# A minibinder against MepS: review of interface replacements

The binder covers a patch of the murein DD-endopeptidase MepS (murein LD-carboxypeptidase) where β-strands lead through a loop into a short helix, presenting aromatic rings, a proline, amides and arginines. The binder itself is a two-helix design of 65 residues. All structures described here, and every gain, loss or neutral effect, are computational estimates rather than measurements.

Target sequence: MNRRRLSGALPAVAAAAALAAGCASTPVYTGGGIDCRGAAWSAGVSSSAGAPVSADDNRMMDIIEAWIGTPYRYGGETKNGVDCSGFTQAVFREMGVSIPRTASTQAEAAEKVQPGDLRFGDIIFFNTSGGGISHCGIYIGDGFFVHASARRGVVRQSLANPYYFSRIVSAGRFL

Starting binder: MAKERIKIYVETLEQIRDFFKELVENFLKNPSKENLDAIKSFKEHFEEFLSLFIKAMEEYVKENQ

A model of the two together, with the target as the first chain:
């Protein structure tokens, strides 16, 4: 099998084919159908994209680090227990930015981010339920994001993880 | 740097295994082209994941020289 020829994550040709033909790359699992958007996000997997570059980025990373290890709690908003969008909301609040409480309303309110433009501090929105946006995390560059995982609490995660990569819906920006 | 990435990749393997198991179970319950295509898609993404994992290992070797 030859992934390079199929997935193409081949930048210009795959992107042009996707626009013209609807879906130019290998279909991805979405729980409810085939979704070409996963292939478009492959640039976020690379090691150079979106690392912290400013004093504000470094401050946000320090805030995120302080949350790592926080246990998961549905509806949670604190370091005693937090859910996915409670975590993103709490981090942004510490940065002085108010964002909505749920993942879906965050996605609606955010400035939309194109797949090639992902950078530190963007929120990645996932469909983990099959019924639309149901999960989220904060992109921290180098192909990684931080999220409140139901299994592990607040942890670093790789966008190369086929589970999360195949479930990407969109990204949003509040900074 | 490379060591931290390796650790994250290792921590991810259990979820990746569980995801593949789920895809196979779904296919066995409903043997359709769509469920088979999901498994093929998983293979493509896992190969990319392994490439990044090995790249991090190569970098770690260089860091210890």
């Amino acid at each position: 099998m030859n992934r390079r020829r199929l997935s193409g994550a081949l930048p210009a040709v795959a992107a042009a084919a996707a626009l013209a033909a609807g879906c130019a790359s290998t279909p991805v699992y979405t729980g409810g159908g085939i979704d070409c958007r996963g292939a478009a996000w492959s640039a976020g997997v690379s090691s150079s994209a979106g690392a912290p570059v400013s004093a504000d980025d470094n401050r946000m990373m320090d805030i995120i680090e302080a949350w790592i290890g926080t246990p998961y709690r549905y509806g949670g908003e604190t370091k005693n227990g937090v859910d996915c969008s409670g975590f993103t909301q709490a981090v942004f609040r510490e940065m002085g930015v108010s964002i909505p409480r749920t993942a879906s309303t965050q996605a609606e309110a955010a400035e939309k981010v194109q797949p090639g433009d992902l950078r530190f501090g963007d929120i990645i929105f996932f469909n983990t339920s099959g019924g639309g946006i149901s999960h989220c995390g904060i992109y921290i560059g180098d192909g990684f994001f931080v999220h409140a995982s139901a299994r592990r609490g607040v942890v670093r995660q790789s966008l190369a993880n086929p589970y999360y990569f195949s479930r990407i819906v969109s990204a949003g920006r509040f900074l | 740097m490379a060591k931290e990435r390796i650790k994250i990749y290792v921590e991810t393997l259990e979820q990746i295994r569980d995801f593949f198991k789920e895809l196979v179970e779904n296919f066995l319950k409903n043997p359709s082209k769509e469920n088979l295509d999901a498994i093929k898609s998983f293979k493509e993404h896992f190969e990319e994941f392994l490439s990044l994992f090995i790249k991090a290992m190569e970098e770690y070797v260089k860091e210890n020289q």

In the starting complex, helix 1 of the binder runs from target Phe144, past Gln157 and Asn161, to Tyr163 and Arg167. Helix 2 lies against target Val45, Ala160 and Phe165, and both helices meet target Pro162. Each step makes replacements in the parent, meaning the best binder so far, and is compared with it.

## Step 1: Asn26Arg/Leu52Phe

Binder Asn26, on helix 1, grazes target Tyr29, while Leu52, on helix 2, rests against target Val45. The predicted binding call for the pair is a loss, and the parent stays. The variant has no reliable bound structure, so neither replacement can be singled out.

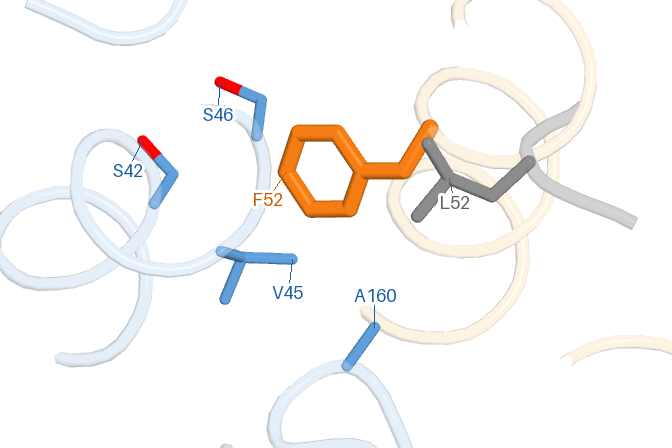
Leu52Phe near target Ser42, Val45, Ser46 and Ala160, with the old side chain in gray, the new one in orange and target residues in blue. Here and below, any dashes link polar atoms that lie close in one sampled model; a bond that most other predictions lack is treated as absent in the text.

## Step 2: Thr12Asp

Binder Thr12, on helix 1, only just reaches target Gln157 and Asn161. The Thr12Asp variant is predicted to bind the target far better and becomes the parent. Asp12 hydrogen-bonds to Gln157 and sits against Asn161, which binder Phe49 now also touches. A carboxylate plausibly suits this site, with amide donors and target Arg152 nearby.

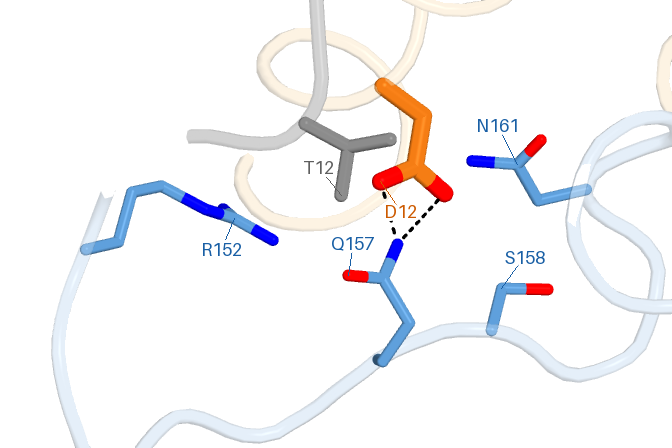
Thr12Asp among target Arg152, Gln157, Ser158 and Asn161.

## Step 3: Asp12Asn/Phe19Val

Binder Asp12 hydrogen-bonds to target Gln157, and Phe19, further along helix 1, lies against target Tyr29, Pro162, Tyr163 and Arg167. For this binder, the pair is expected to hinder binding severely, and it is dropped. No dependable pose emerges. Losing the charge, the ring or both could be responsible.

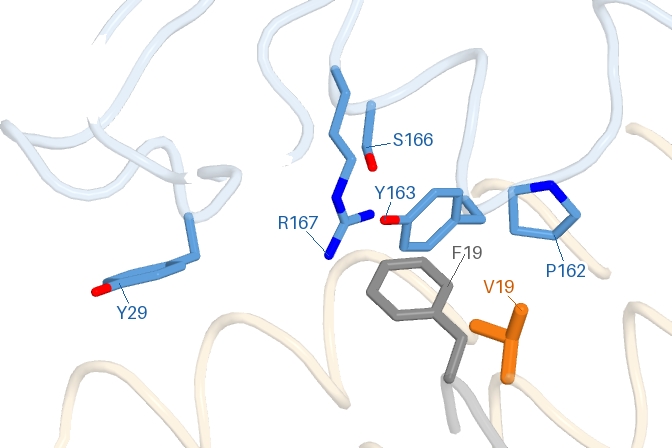
Phe19Val with target Tyr29, Pro162, Tyr163 and Arg167.

## Step 4: Glu11Asp

In the parent, Glu11 on helix 1 makes only marginal contact with target Arg152. With Glu11Asp introduced, computed affinity holds steady, so Glu11 stays. The shorter acid forms a salt bridge with Arg152, but that contact brings no evident benefit.

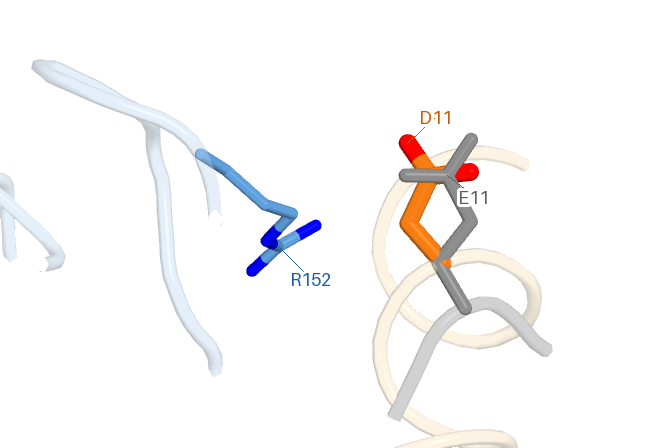
Glu11Asp beside target Arg152.

## Step 5: Asp12Gln

Binder Asp12, which engages target Gln157 and Asn161, becomes a longer, neutral amide. The variant is expected to lose affinity for the target and is set aside. Gln12 hydrogen-bonds to both residues and touches target Ser158, which suggests that hydrogen bonding alone cannot stand in for the negative charge.

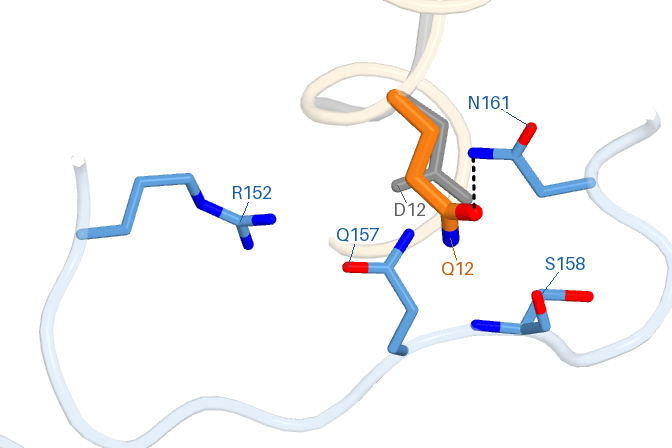
Asp12Gln with target Arg152, Gln157, Ser158 and Asn161.

## Step 6: Ile16Tyr/His45Gln

Binder Ile16, on helix 1, contacts target Asn161 and Pro162. His45, on helix 2, meets target Thr26, Pro162 and Phe165 and hydrogen-bonds to the backbone of target Pro27. By prediction, the variant probably binds much less strongly, and the parent stands. Its placement on the target is uncertain. Both replacements alter the fit around Pro162, so either crowding by tyrosine or loss of the histidine ring might matter.

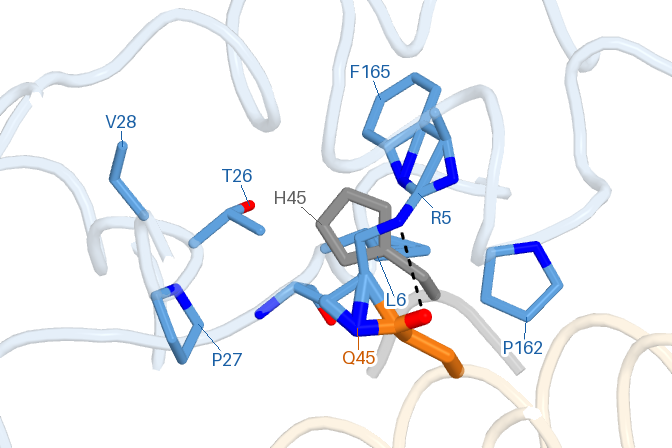
His45Gln near target Thr26, Pro27, Pro162 and Phe165.

## Step 7: Phe19Ile

The ring of binder Phe19, set against target Tyr29, Pro162, Tyr163 and Arg167, gives way to a branched aliphatic chain. The computed binding call is a large loss, so Phe19 stays. There is no trustworthy pose to inspect, but hydrophobicity alone appears insufficient here. A flat ring probably fits the proline and its neighbours better, a reading consistent with the earlier valine variant.

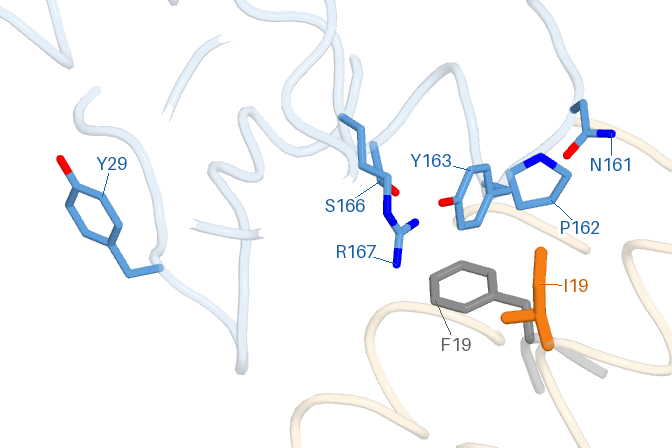
Phe19Ile with target Tyr29, Pro162, Tyr163 and Arg167.

## Step 8: Ile8Phe/Asp12Gln

Binder Ile8, on helix 1, sits on target strand residues Phe144, Arg156 and Gln157, while Asp12 hydrogen-bonds to that same glutamine. The variant is predicted to bind far worse and is not kept. Its bound arrangement is unresolved. Asp12Gln alone costs less in the same parent, so Phe8 seems to add a penalty, perhaps through its bulk.

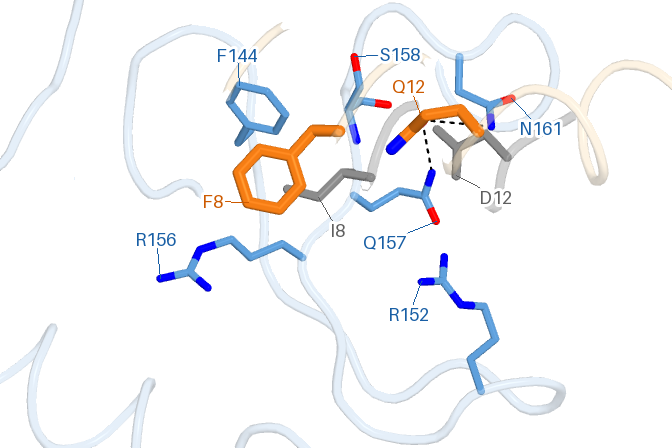
Ile8Phe/Asp12Gln with target Phe144, Arg152, Arg156, Gln157 and Asn161.

## Step 9: Glu48Leu

Binder Glu48, on helix 2, brushes target Val45. For this binder, Glu48Leu is modelled to help binding, and it is carried forward. Leu48 settles against Val45 and the pose shifts: binder Asp12 gains a hydrogen bond to the backbone of target Ser158, and binder His45 reaches target Ser166. Leucine likely suits this nonpolar spot better than a carboxylate, which is costly to take out of water.

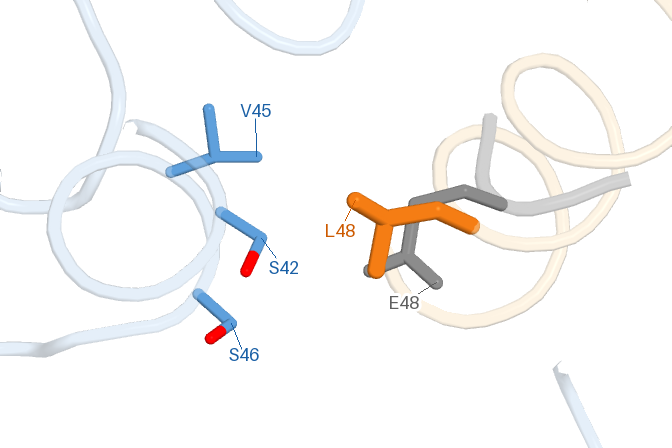
Glu48Leu facing target Ser42, Val45 and Ser46.

## Step 10: Arg5Lys/Gln15Glu

On helix 1, binder Arg5 leans on target Phe144, while Gln15 hydrogen-bonds to target Asn161 and touches Tyr163 and Tyr164. With the pair introduced, predicted affinity rises, giving a new parent.

Lys5 keeps the Phe144 contact and forms a salt bridge with target Asp142. Glu15 lies against target Arg151 and hydrogen-bonds to Gln157. As the pose shifts, binder Asp12 trades its packing against target Asn161 for Gln157, and binder Leu48 reaches target Phe165. Better charge matching is a plausible reason, though the share of each replacement is unknown.

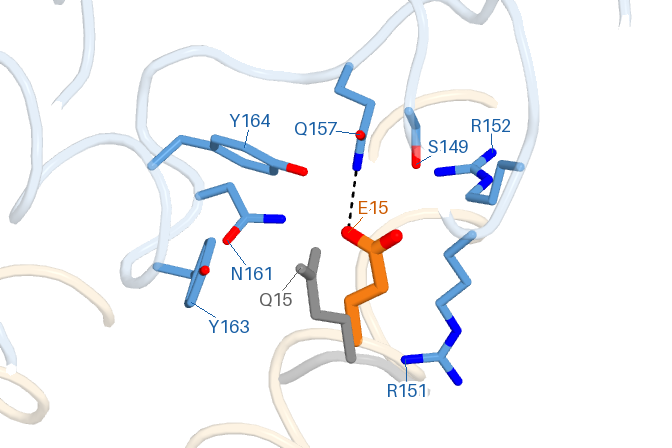
Gln15Glu among target Arg151, Arg152, Gln157, Asn161, Tyr163 and Tyr164.

## Step 11: Glu14Gln/Phe42Tyr

Binder Glu14, on helix 1, forms a salt bridge with target Arg151, and Phe42, on helix 2, rests on target Pro162. The prediction is that this variant probably binds less strongly, so the parent stays. Tyr42 retains the proline contact, but Gln14 only skims Arg151. The lost salt bridge or the added hydroxyl may be the cost, even though binder Arg17 no longer sits close to the like charge of Arg151.

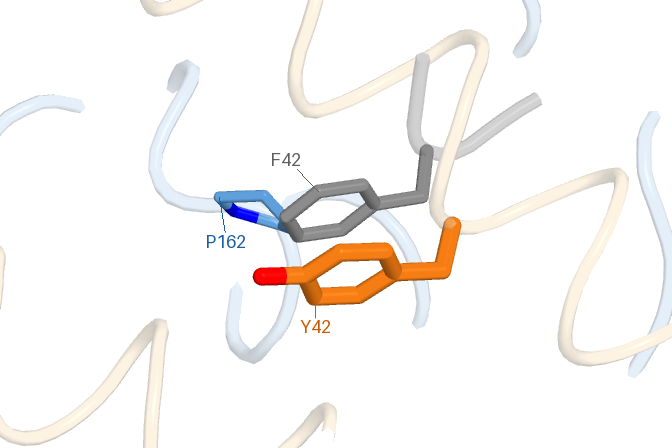
Phe42Tyr beside target Pro162.

## Step 12: Phe19Tyr/Glu44Lys

Binder Phe19 now contacts target Pro162, Tyr163 and Arg167, whereas Glu44, on helix 2, has no steady partner on the target. The predicted binding call is a gain, and both replacements enter the parent. Tyr19 preserves the ring contacts and adds a hydrogen bond to Arg167, while Lys44 just reaches target Asp35. Either the new bond or the charge reversal could contribute, and this step does not separate them.

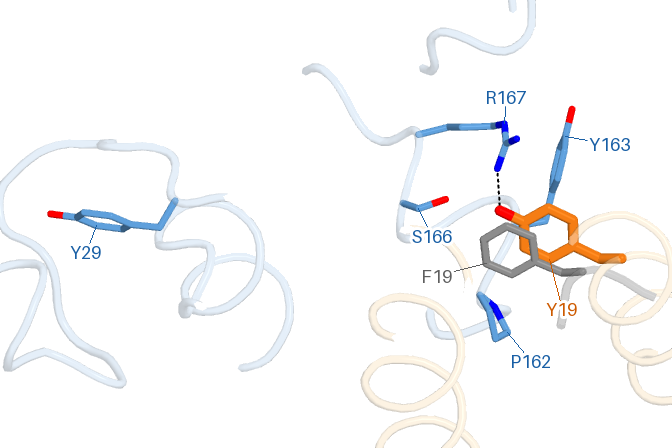
Phe19Tyr with target Pro162, Tyr163, Ser166 and Arg167.

## Step 13: Tyr9Trp/Glu15Ser

Binder Tyr9, on helix 1, lies over target Phe144 and Ser158. Glu15 touches target Arg151 and hydrogen-bonds to Gln157 and Asn161. The variant is computed to bind far worse and is dropped.

Trp9 still meets Phe144 and hydrogen-bonds to Ser158, but Ser15 keeps only the Asn161 bond. Binder Ile8 and Asp12 lose packing against target Gln157, as does binder Leu48 against target Ala160. The larger ring, the missing acid or both seem to loosen the wider interface.

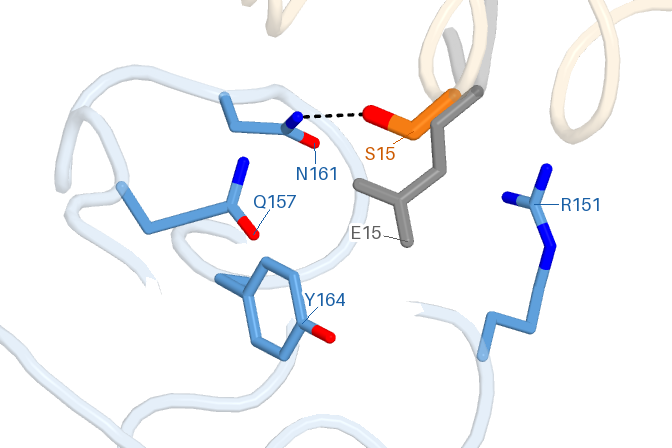
Glu15Ser with target Arg151, Gln157, Asn161 and Tyr164.

## Step 14: Ile8Val

Binder Ile8, in contact with target Phe144, Arg156 and Gln157, is shortened by one carbon. The variant is expected to keep the affinity of the parent, which remains unchanged. Val8 reaches the same residues, so the extra carbon appears dispensable.

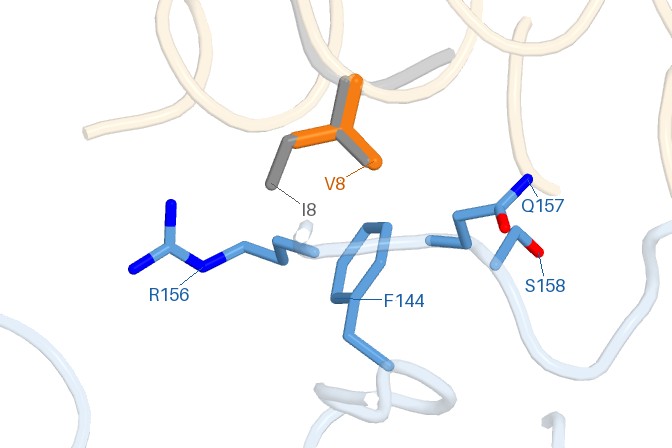
Ile8Val with target Phe144, Arg156, Gln157 and Ser158.

## Step 15: Ile8Thr/Asp12Ser

Binder Ile8 occupies that same strand patch. Asp12 by now has a salt bridge with target Arg152, besides hydrogen bonds to Gln157 and the Ser158 backbone. As modelled, the variant probably binds much less strongly, and it is not kept.

Thr8 preserves the isoleucine's contacts, whereas Ser12 holds only the Gln157 hydrogen bond. Binder Glu15 takes over the salt bridge, and binder Leu48 loses target Ser42, Ala160 and Phe165. Removing the acid probably hurts, as in step 5, but a polar group at position 8 may do so too.

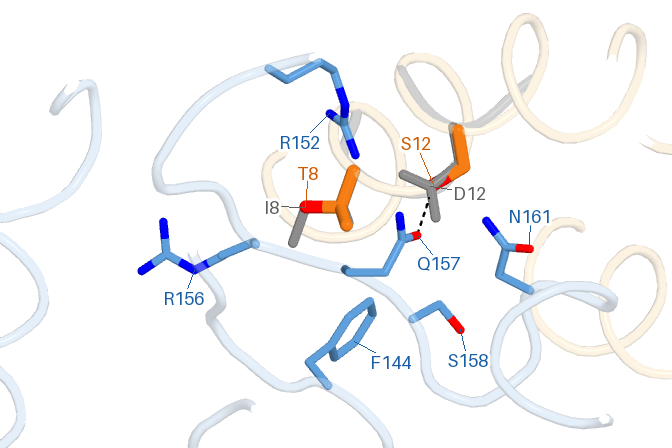
Ile8Thr/Asp12Ser with target Phe144, Arg152, Arg156, Gln157 and Ser158.

## Step 16: Asp12Glu

Binder Asp12, linked to target Arg152, Gln157 and Ser158, grows longer while keeping its charge. For this binder, Asp12Glu is predicted to be binding-neutral, so Asp12 stays. Glu12 hydrogen-bonds to target Gln157, Asn161 and the Ser158 backbone, and binder Glu15 pairs with Arg152, while binder Ile8 and Phe49 give up some packing. Since similarly sized glutamine fares worse in an earlier parent, charge seems to matter more than length.

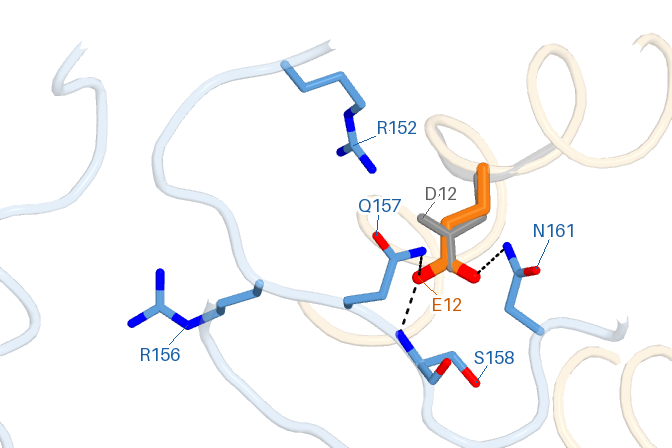
Asp12Glu among target Arg152, Gln157, Ser158 and Asn161.

## Step 17: Glu14Asp

Binder Glu14 forms a salt bridge with target Arg151. With Glu14Asp introduced, modelled affinity holds steady, and the parent is retained. Asp14 scarcely reaches the arginine, so this bridge appears unnecessary, at least while a negative charge remains nearby.

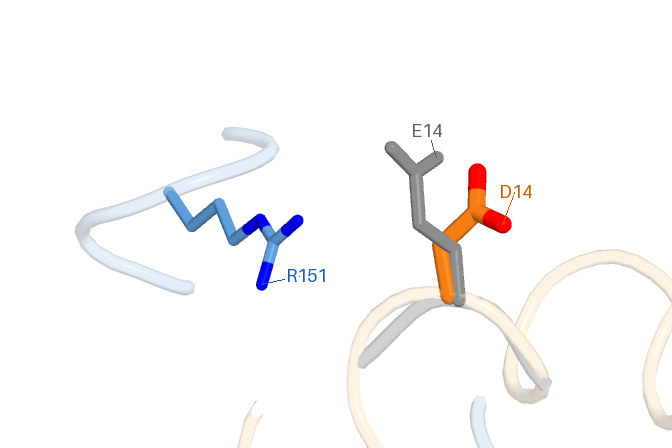
Glu14Asp beside target Arg151, with the old binder laid onto the new pose.

## Step 18: Glu47Ala

Binder Glu47, on helix 2, makes no lasting contact with the target. The Glu47Ala variant is expected to keep the parent's affinity and is not carried forward. Ala47 finds no stable partner either, as fits a position outside the interface.

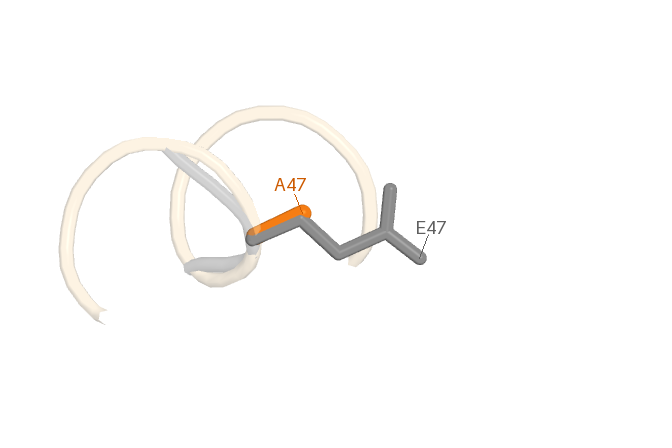
Glu47Ala, with no target residue close enough to be drawn.

## Step 19: Asn26Asp/Leu48Ala

Binder Asn26 has no persistent target contact in this parent, while Leu48 sits against target Ser42, Ala160 and Phe165. By prediction, the variant probably binds less strongly, and the parent stands. Neither new side chain engages the target steadily, and the pose shifts, bringing binder Leu52 onto target Val45. Lost leucine packing is a reasonable explanation, although an effect of Asp26 cannot be excluded.

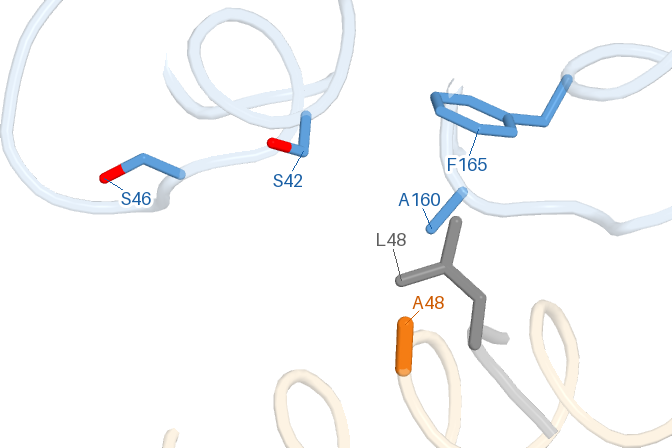
Leu48Ala with target Ser42, Ser46, Ala160 and Phe165.

## The resulting design

The best design overall is the parent from step 12, carrying Arg5Lys/Thr12Asp/Gln15Glu/Phe19Tyr/Glu44Lys/Glu48Leu. It is predicted to bind far better than the start, and its interface is modelled with confidence.

Final binder: MAKEKIKIYVEDLEEIRDYFKELVENFLKNPSKENLDAIKSFKKHFELFLSLFIKAMEEYVKENQ

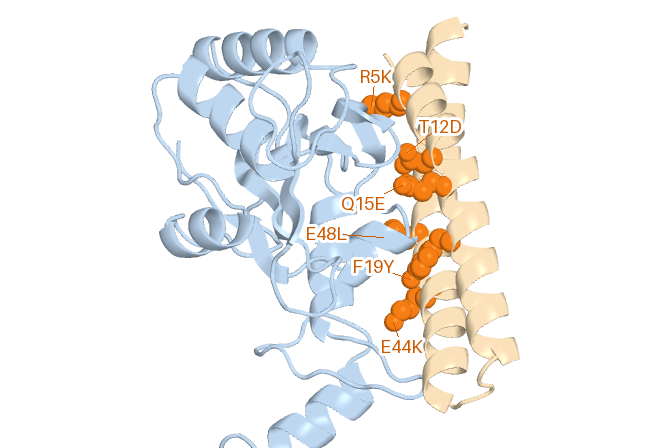
The whole final complex, with the target pale blue, the binder pale orange and the side chains that differ from the start as orange spheres.

## What this target wants from a binder

The predictions favor an acid at binder position 12, facing target Arg152, Gln157 and the Ser158 backbone. Aspartate and glutamate serve about equally. Around it, binder Glu11, Glu14, Glu15 and Asp18 present an acidic face to target Arg151 and Arg152, although individual salt bridges at positions 11 and 14 seem to count for little.

They also favor an aromatic ring at binder position 19, against target Pro162, Tyr163 and Arg167, with binder Ile16, Phe42, His45 and Phe46 gathered around the proline. Leucine suits position 48, where it and binder Phe49 cover target Ala160. Near target Phe144, position 8 takes a compact hydrophobic residue, isoleucine or valine, beside binder Tyr9. Binder Lys5, Glu15, Tyr19 and Lys44 are supported only as members of pairs.

The clearest things to avoid are a neutral residue at position 12 and a branched aliphatic one at 19, followed by a bulky ring at 8. On the weaker evidence of paired replacements, the predictions also disfavor trimming Leu48, changing Ile16 with His45, changing Tyr9 with Glu15, and changing Glu14 with Phe42.